# Shaping a nanobody against ribosomal RNA large subunit methyltransferase H

The surface covered by this nanobody lay on ribosomal RNA large subunit methyltransferase H from Veillonella. It spanned several helices, neighbouring strands and loops, and the C-terminal tail, mixing nonpolar and charged side chains.

Target sequence: MKFSIYCIGKLKEPYLREGVAEFVKRLQPYGGVTITELPESKLGDKPSPSDKQKALYDEGQRLLKYCNPQAFVVLLDVYGKQMSSEELAKRISELEVQGHSEMIFFIGGAFGVSEELRQRAQWKLSISPMTFTHQMVRLVLVEQLYRACKINRNEPYHW

Starting nanobody: QVQLQESGGGLVQAGGSLRLSCAASGITGSVLLLAWYRQTPGKQRERIAIILLTGIIHYVDSVKGRFTISRDDAKNTMYLQMNSLIPEDTAVYYCNLVAVGGLILEEFWGRGTQVTVSS

This is the structural model for those sequences.
């Protein structure tokens, strides 16, 4: 399974950049992961509701351009379903058996995601019952994808 | 339920050393990261050292070269070795643990331990 992550903005702290890069390296033997960072929308100090909706629509259209029509699309959403590491690993394995070769993960920005992107998503997953920064979500996601690969191959993972 | 207990704080003269310990119990998921924070009265907590499950370690400039974070996985214990202490290091020190259990992420804090550095 090849993983693709589309996210908004850059990692600002060195430990996040180094942590994410390490898991990207570790994922190479399992099909690899690519991360595409899109620019944050610049909405000024007091955006109107219509300004927010236009920014979300534009972000969604940019993200949808990167969607391979055959990819299995996952949205990370605070209101999505939570999963254990074992359930995530099982579902990834089931998708492989069903003939999926790519999973795309979307991590939205501060204002959420467009309705068009929500409709395209085949899963909506939550990483925490408490909201963390979208940068920390990126670290957790790559770690959990790596853990799922170790589970599916019955390989030890210290920690 | 995860519980964190700091120990090793106390009063020490400037130039001295202390070793803080953070014992963790009740961990049901995997540890993503461990960190030490400190807080002086009237200021926000400052993260001074962090270790990721990958072994990546970062320090803030004010403690780099003087403090060393480490862990003993067999004992579920994190340490902070503090050398060349100065009065500005006087603070309550907290251990912090972020655990993952699938897509469930939880943050835990110890109660803190006082470190006082006298001149």

Residues are numbered sequentially along each chain, not by an antibody scheme. All structures and binding outcomes were computed, and none was checked by experiment. Each step modified the best design so far and was compared with it.

## CDR2 and the target's N-terminal helix

Step 1 changed T to I at position 54 in CDR2, where threonine touched the target's E22, F23 and R26. The prediction flagged a possible affinity gain, and the change was kept. Isoleucine held those contacts and added G19, although the binder's L53 lost the target's F23 and E143. A larger, nonpolar side chain probably fitted the space left by glycine on the helix.

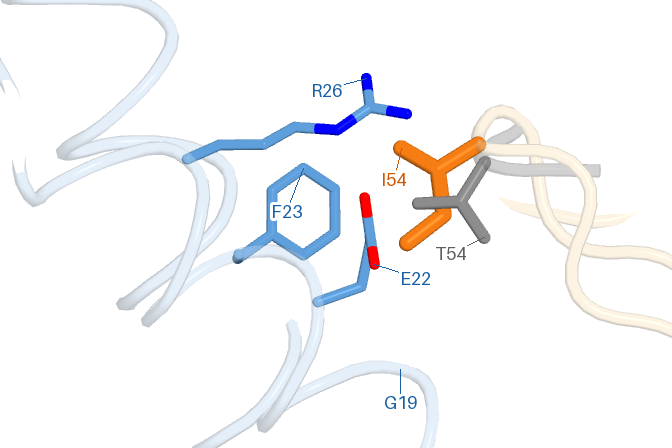
T to I at position 54, with the old side chain gray, the new one orange, and target G19, E22, F23 and R26 blue. Here and below, any dashes link polar atoms that lie close in one sampled model; the text follows the consensus of the predictions, so the two can differ.

Step 2 combined I to R at position 50, H to R at position 58 and L to N at position 105. In CDR2, I50 touched the target's Y15, while H58 met P14 and Y15 and hydrogen-bonded to E18. In CDR3, L105 lay against the target's F132 and V140. Following these changes, the nanobody was predicted to bind far less tightly, and they were dropped. It could not be placed reliably on the target. Polar replacements may have spoiled nonpolar packing, but none was tested alone.

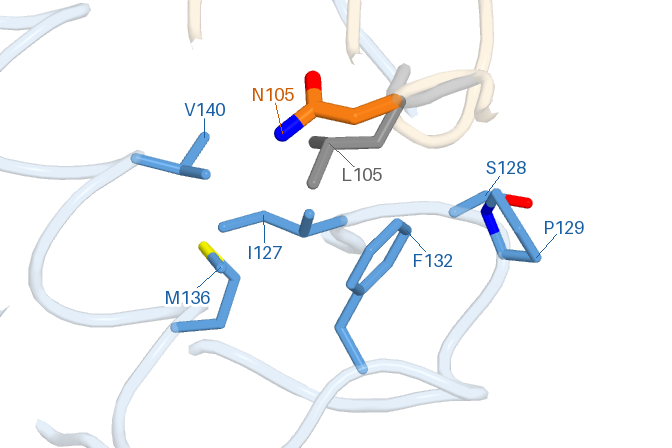
L to N at position 105, overlaid on the earlier design's pose, near target F132, M136 and V140.

Step 3 changed L to I at position 52, a CDR2 residue resting against the target's Y15. Predicted binding moved downward, so leucine stayed. Isoleucine still touched Y15, and nearby binder residues even gained contacts, so the contacts did not explain the loss.

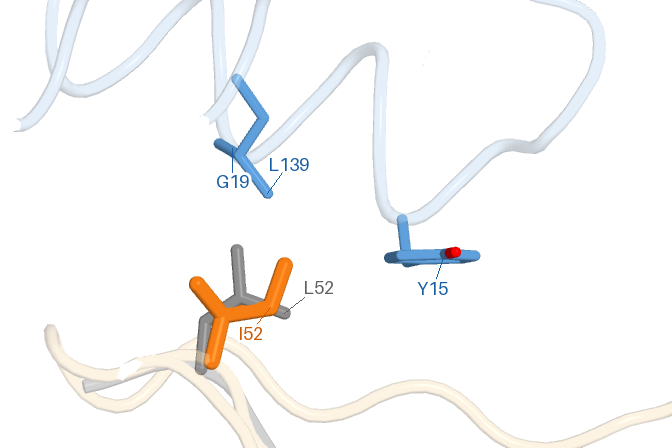
L to I at position 52, beside target Y15, G19 and L139.

Step 4 paired L to D at position 52 with I to K at position 54. Leucine touched the target's Y15, and isoleucine its G19, E22, F23 and R26. The pair was flagged for a large predicted affinity loss and discarded. No dependable binding arrangement emerged. Burying charges may have been costly, though the two effects could not be separated.

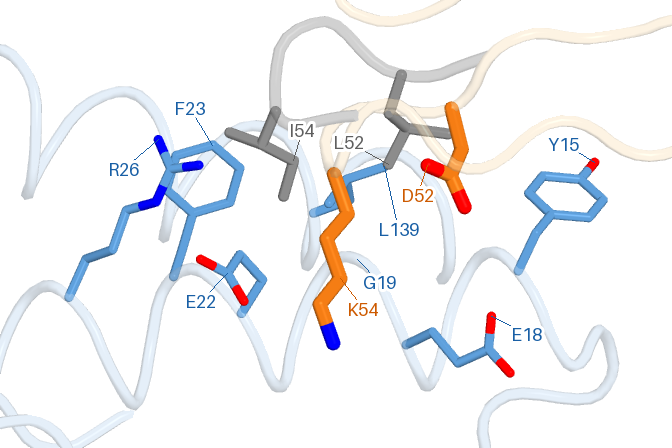
L to D at position 52 and I to K at position 54, near target Y15, E22, F23 and R26.

## CDR1, CDR2 and the surface around the target's tail

Step 5 changed L to Y at position 32 in CDR1, where leucine touched the target's E143. With tyrosine, the nanobody was expected to bind less tightly, and leucine was retained. The ring reached the target's M136, L139, V140 and E143, and hydrogen-bonded to the L139 backbone. Its bulk or buried hydroxyl may have cost more than these contacts returned.

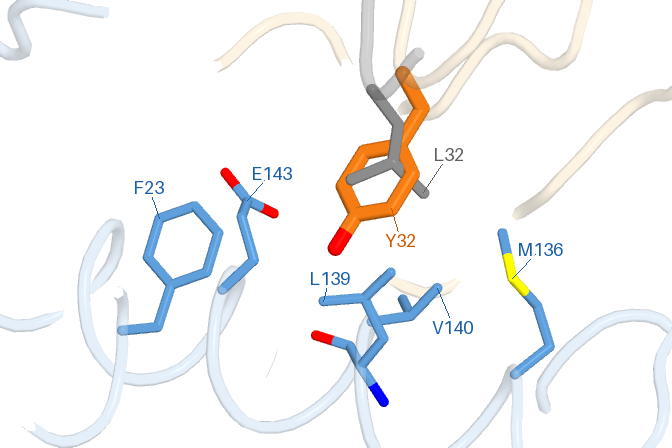
L to Y at position 32, among target M136, L139, V140 and E143.

Step 6 combined L to F at position 32, L to V at position 53 and L to F at position 103. The first leucine touched the target's E143, and the second its Y157 and W159. The third, in CDR3, met the target's L125, I127 and Q144 and made backbone hydrogen bonds with M83 and S128. Predicted binding showed no clear direction, and the set was not adopted. On the target, F32 added L139 and V140, V53 kept only W159, and F103 added L76, L88, V140 and L141 but lost the M83 bond. Gains and losses may have cancelled.

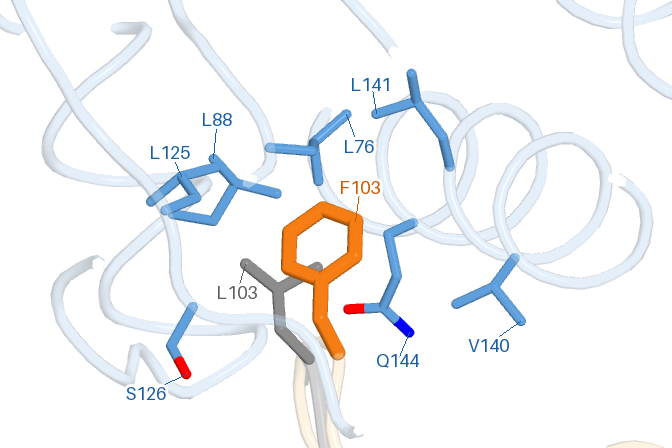
L to F at position 103, among target L76, L88, L125 and L141.

Step 7 changed V to I at position 31 and G to E at position 101. The CDR1 valine touched the target's W159, while the CDR3 glycine only grazed its M83 and S85. The prediction signalled a possible affinity gain, and both changes were carried forward. Isoleucine stayed on W159, and glutamate lay against the target's S84 and hydrogen-bonded to the S85 backbone. Either that new bond or fuller packing against tryptophan could have helped.

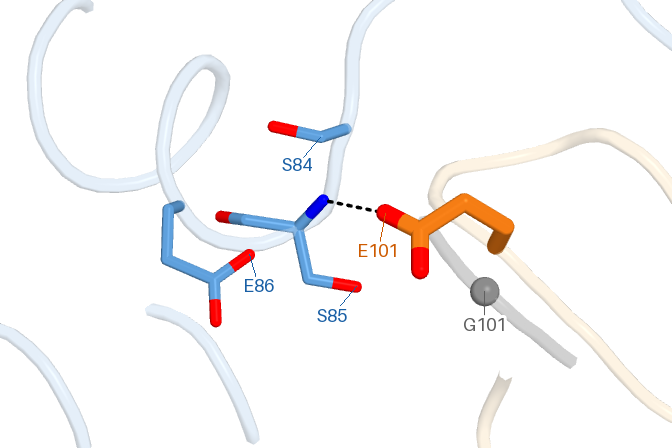
G to E at position 101, beside target S84, S85 and E86.

Step 8 changed I to M at position 56 in CDR2, which touched the target's E18 and E22. Afterward, modelled binding was weaker, so isoleucine remained. Methionine touched the same residues, leaving the result unexplained by contacts. Its more flexible chain may have been costlier to hold still.

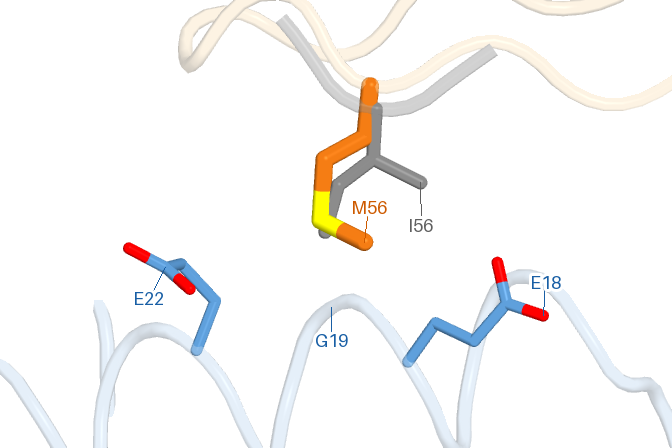
I to M at position 56, beside target E18, G19 and E22.

## CDR3 and the pocket beside the target's strands

Step 9 combined L to V at position 53, A to T at position 99 and L to F at position 103. The binder's L53 touched the target's E143, Y157 and W159, and its A99 had no steady partner. Its L103 sat among the target's L76, L125, I127, V140, L141 and Q144. Predicted binding moved upward, and all three were kept.

Valine gave up E143, and threonine still made no steady contact. Phenylalanine traded the target's V140 for L88 and gained a backbone hydrogen bond with S128. Elsewhere, the binder's L52 reached the target's L139, and the backbone of its I54 bonded to the target's R26. Better pocket filling was plausible but unproven, since the same valine and phenylalanine had brought no net gain in different company in step 6.

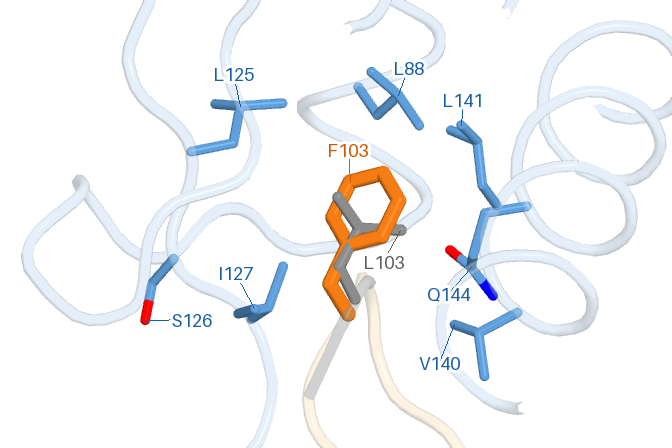
L to F at position 103, among target L88, L125, I127 and L141.

Step 10 changed I to E at position 104, which only brushed the target's Q82, S126, I127 and S128. The prediction suggested little effect on affinity, and isoleucine stayed. Glutamate touched and hydrogen-bonded to Q82, perhaps merely replacing bonds to water.

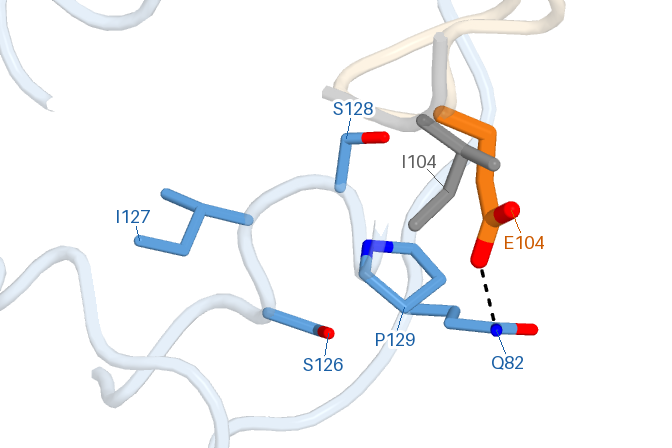
I to E at position 104, near target Q82, S126 and S128.

Step 11 changed F to D at position 103, whose ring lay among the target's L76, L88, L125, I127, L141 and Q144. Following this change, the nanobody was predicted to bind far less tightly, so phenylalanine was retained. Aspartate kept the S128 backbone bond but left the pocket for the target's Q82 and M83, hydrogen-bonding to the latter. The binder's E101 also lost its bond to the target's S85. New polar contacts apparently could not repay the emptying of a hydrophobic pocket.

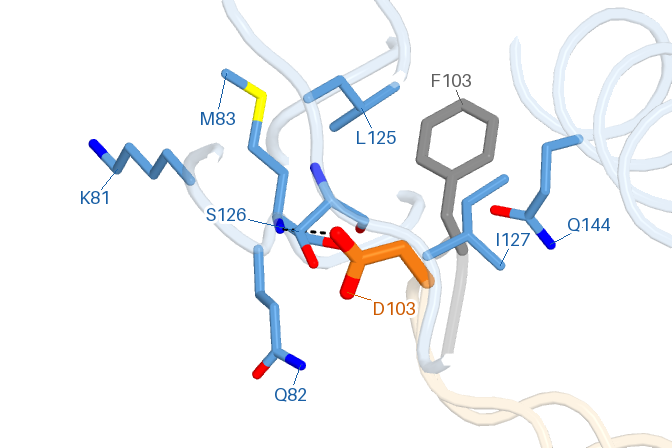
F to D at position 103, with target Q82, M83, L125 and I127.

Step 12 changed I to T at position 104, again replacing light contacts with the target's Q82 and S126 through S128. Predicted binding stayed about level, and the change was set aside. Threonine skimmed Q82 and S128, suggesting that this side chain contributed little.

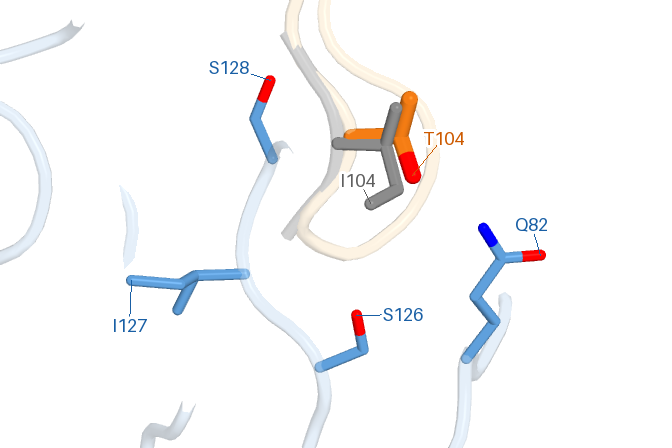
I to T at position 104, near target Q82, I127 and S128.

## Across the three binding loops

Step 13 combined I to L at position 50, F to M at position 103 and L to I at position 105. The old residues touched, respectively, the target's Y15, its hydrophobic pocket, and its S128, F132 and V140. The set was flagged as roughly neutral for predicted affinity and was not adopted. Leucine kept Y15, methionine occupied the pocket without L76, L88 or the S128 bond, and isoleucine kept F132 and V140. Preserving nonpolar character probably made the combination tolerable.

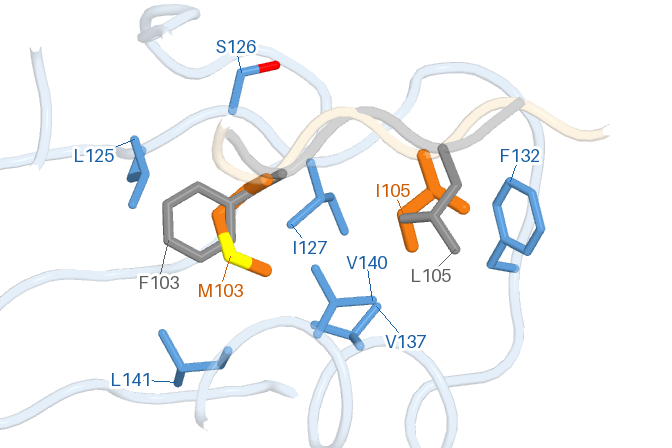
F to M at position 103 and L to I at position 105, with target L125, I127, F132 and V140.

Step 14 changed L to T at position 32 and L to I at position 34, both in CDR1. The first leucine touched the target's L139 and E143, and the second its W159. The resulting nanobody was expected to bind much less tightly and was discarded. Isoleucine kept W159, but threonine scarcely reached L139, and the binder's I54 and G102 lost backbone bonds to the target's R26 and S85. Lost packing at position 32 was a likely cause, though it was not isolated.

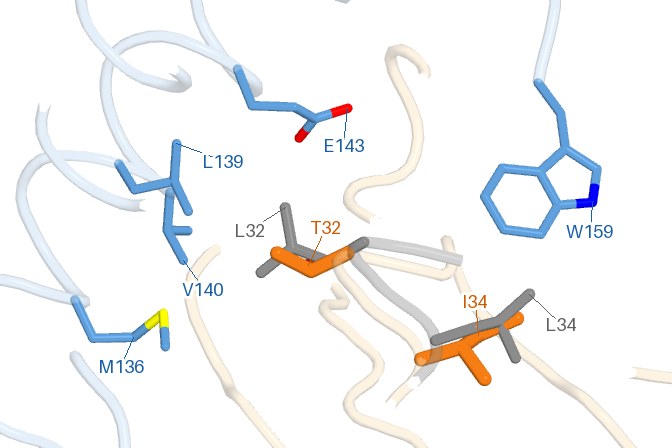
L to T at position 32 and L to I at position 34, near target L139, E143 and W159.

Step 15 combined S to A at position 30, L to S at position 52 and F to L at position 103. The CDR1 serine hydrogen-bonded to the target's R147, leucine touched its Y15 and L139, and phenylalanine filled its pocket. The predicted direction was downward, and none was kept. Alanine lost the R147 bond, the new serine had no steady contact, and the binder's H58 lost its bond to the target's E18. Leucine still occupied the pocket, so the damage may have lain mainly outside it.

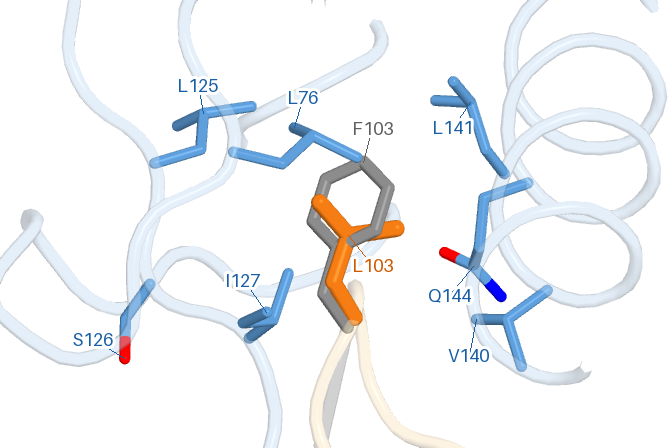
F to L at position 103, among target L76, L125, I127 and V140.

Step 16 changed I to L at position 104, loosely adjacent to the target's Q82 and S126 through S128. The prediction flagged no appreciable shift in affinity, and isoleucine remained. Leucine only grazed S128, consistent with a peripheral position.

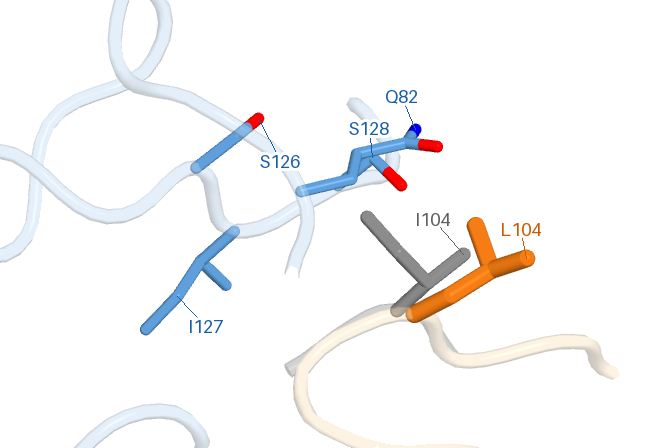
I to L at position 104, near target Q82, S126 and S128.

## The interface as a whole

The best design overall came from step 9. It carried V to I at position 31, L to V at position 53, T to I at position 54, A to T at position 99, G to E at position 101 and L to F at position 103. Its interface was modelled with confidence, and its predicted binding was far better than the starting nanobody's.

Final nanobody: QVQLQESGGGLVQAGGSLRLSCAASGITGSILLLAWYRQTPGKQRERIAIILVIGIIHYVDSVKGRFTISRDDAKNTMYLQMNSLIPEDTAVYYCNLVTVEGFILEEFWGRGTQVTVSS

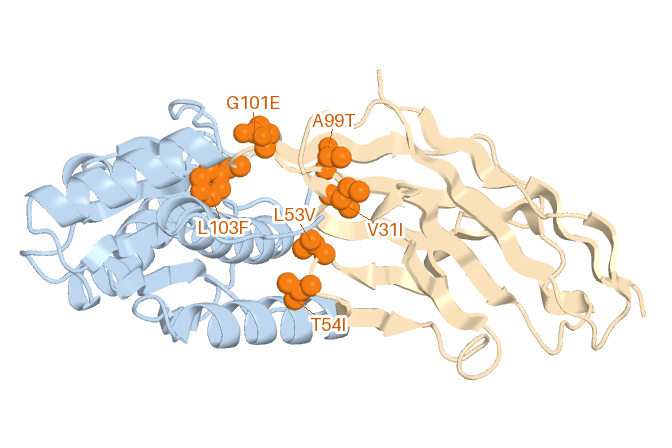
The final complex, with the target pale blue, the binder pale orange, and side chains that differ from the start as orange spheres.

The predictions favored a large nonpolar residue at binder position 103, filling the pocket around the target's L125, I127 and L141. They also favored isoleucine at 54 and 56 against the N-terminal helix, leucine at 32 and 52, and, on evidence from combined changes, nonpolar residues at 50 and 105. In the favored design, aliphatic residues at 31, 34 and 53 met the target's W159, while the binder's S30, R47, H58 and E101 supplied polar contacts. Position 104 accepted every replacement tried.

The predictions disfavored charge in the pocket, combinations that put charged or small polar residues at nonpolar contacts, and tyrosine at 32. Extra contacts or hydrogen bonds alone did not ensure better predicted binding.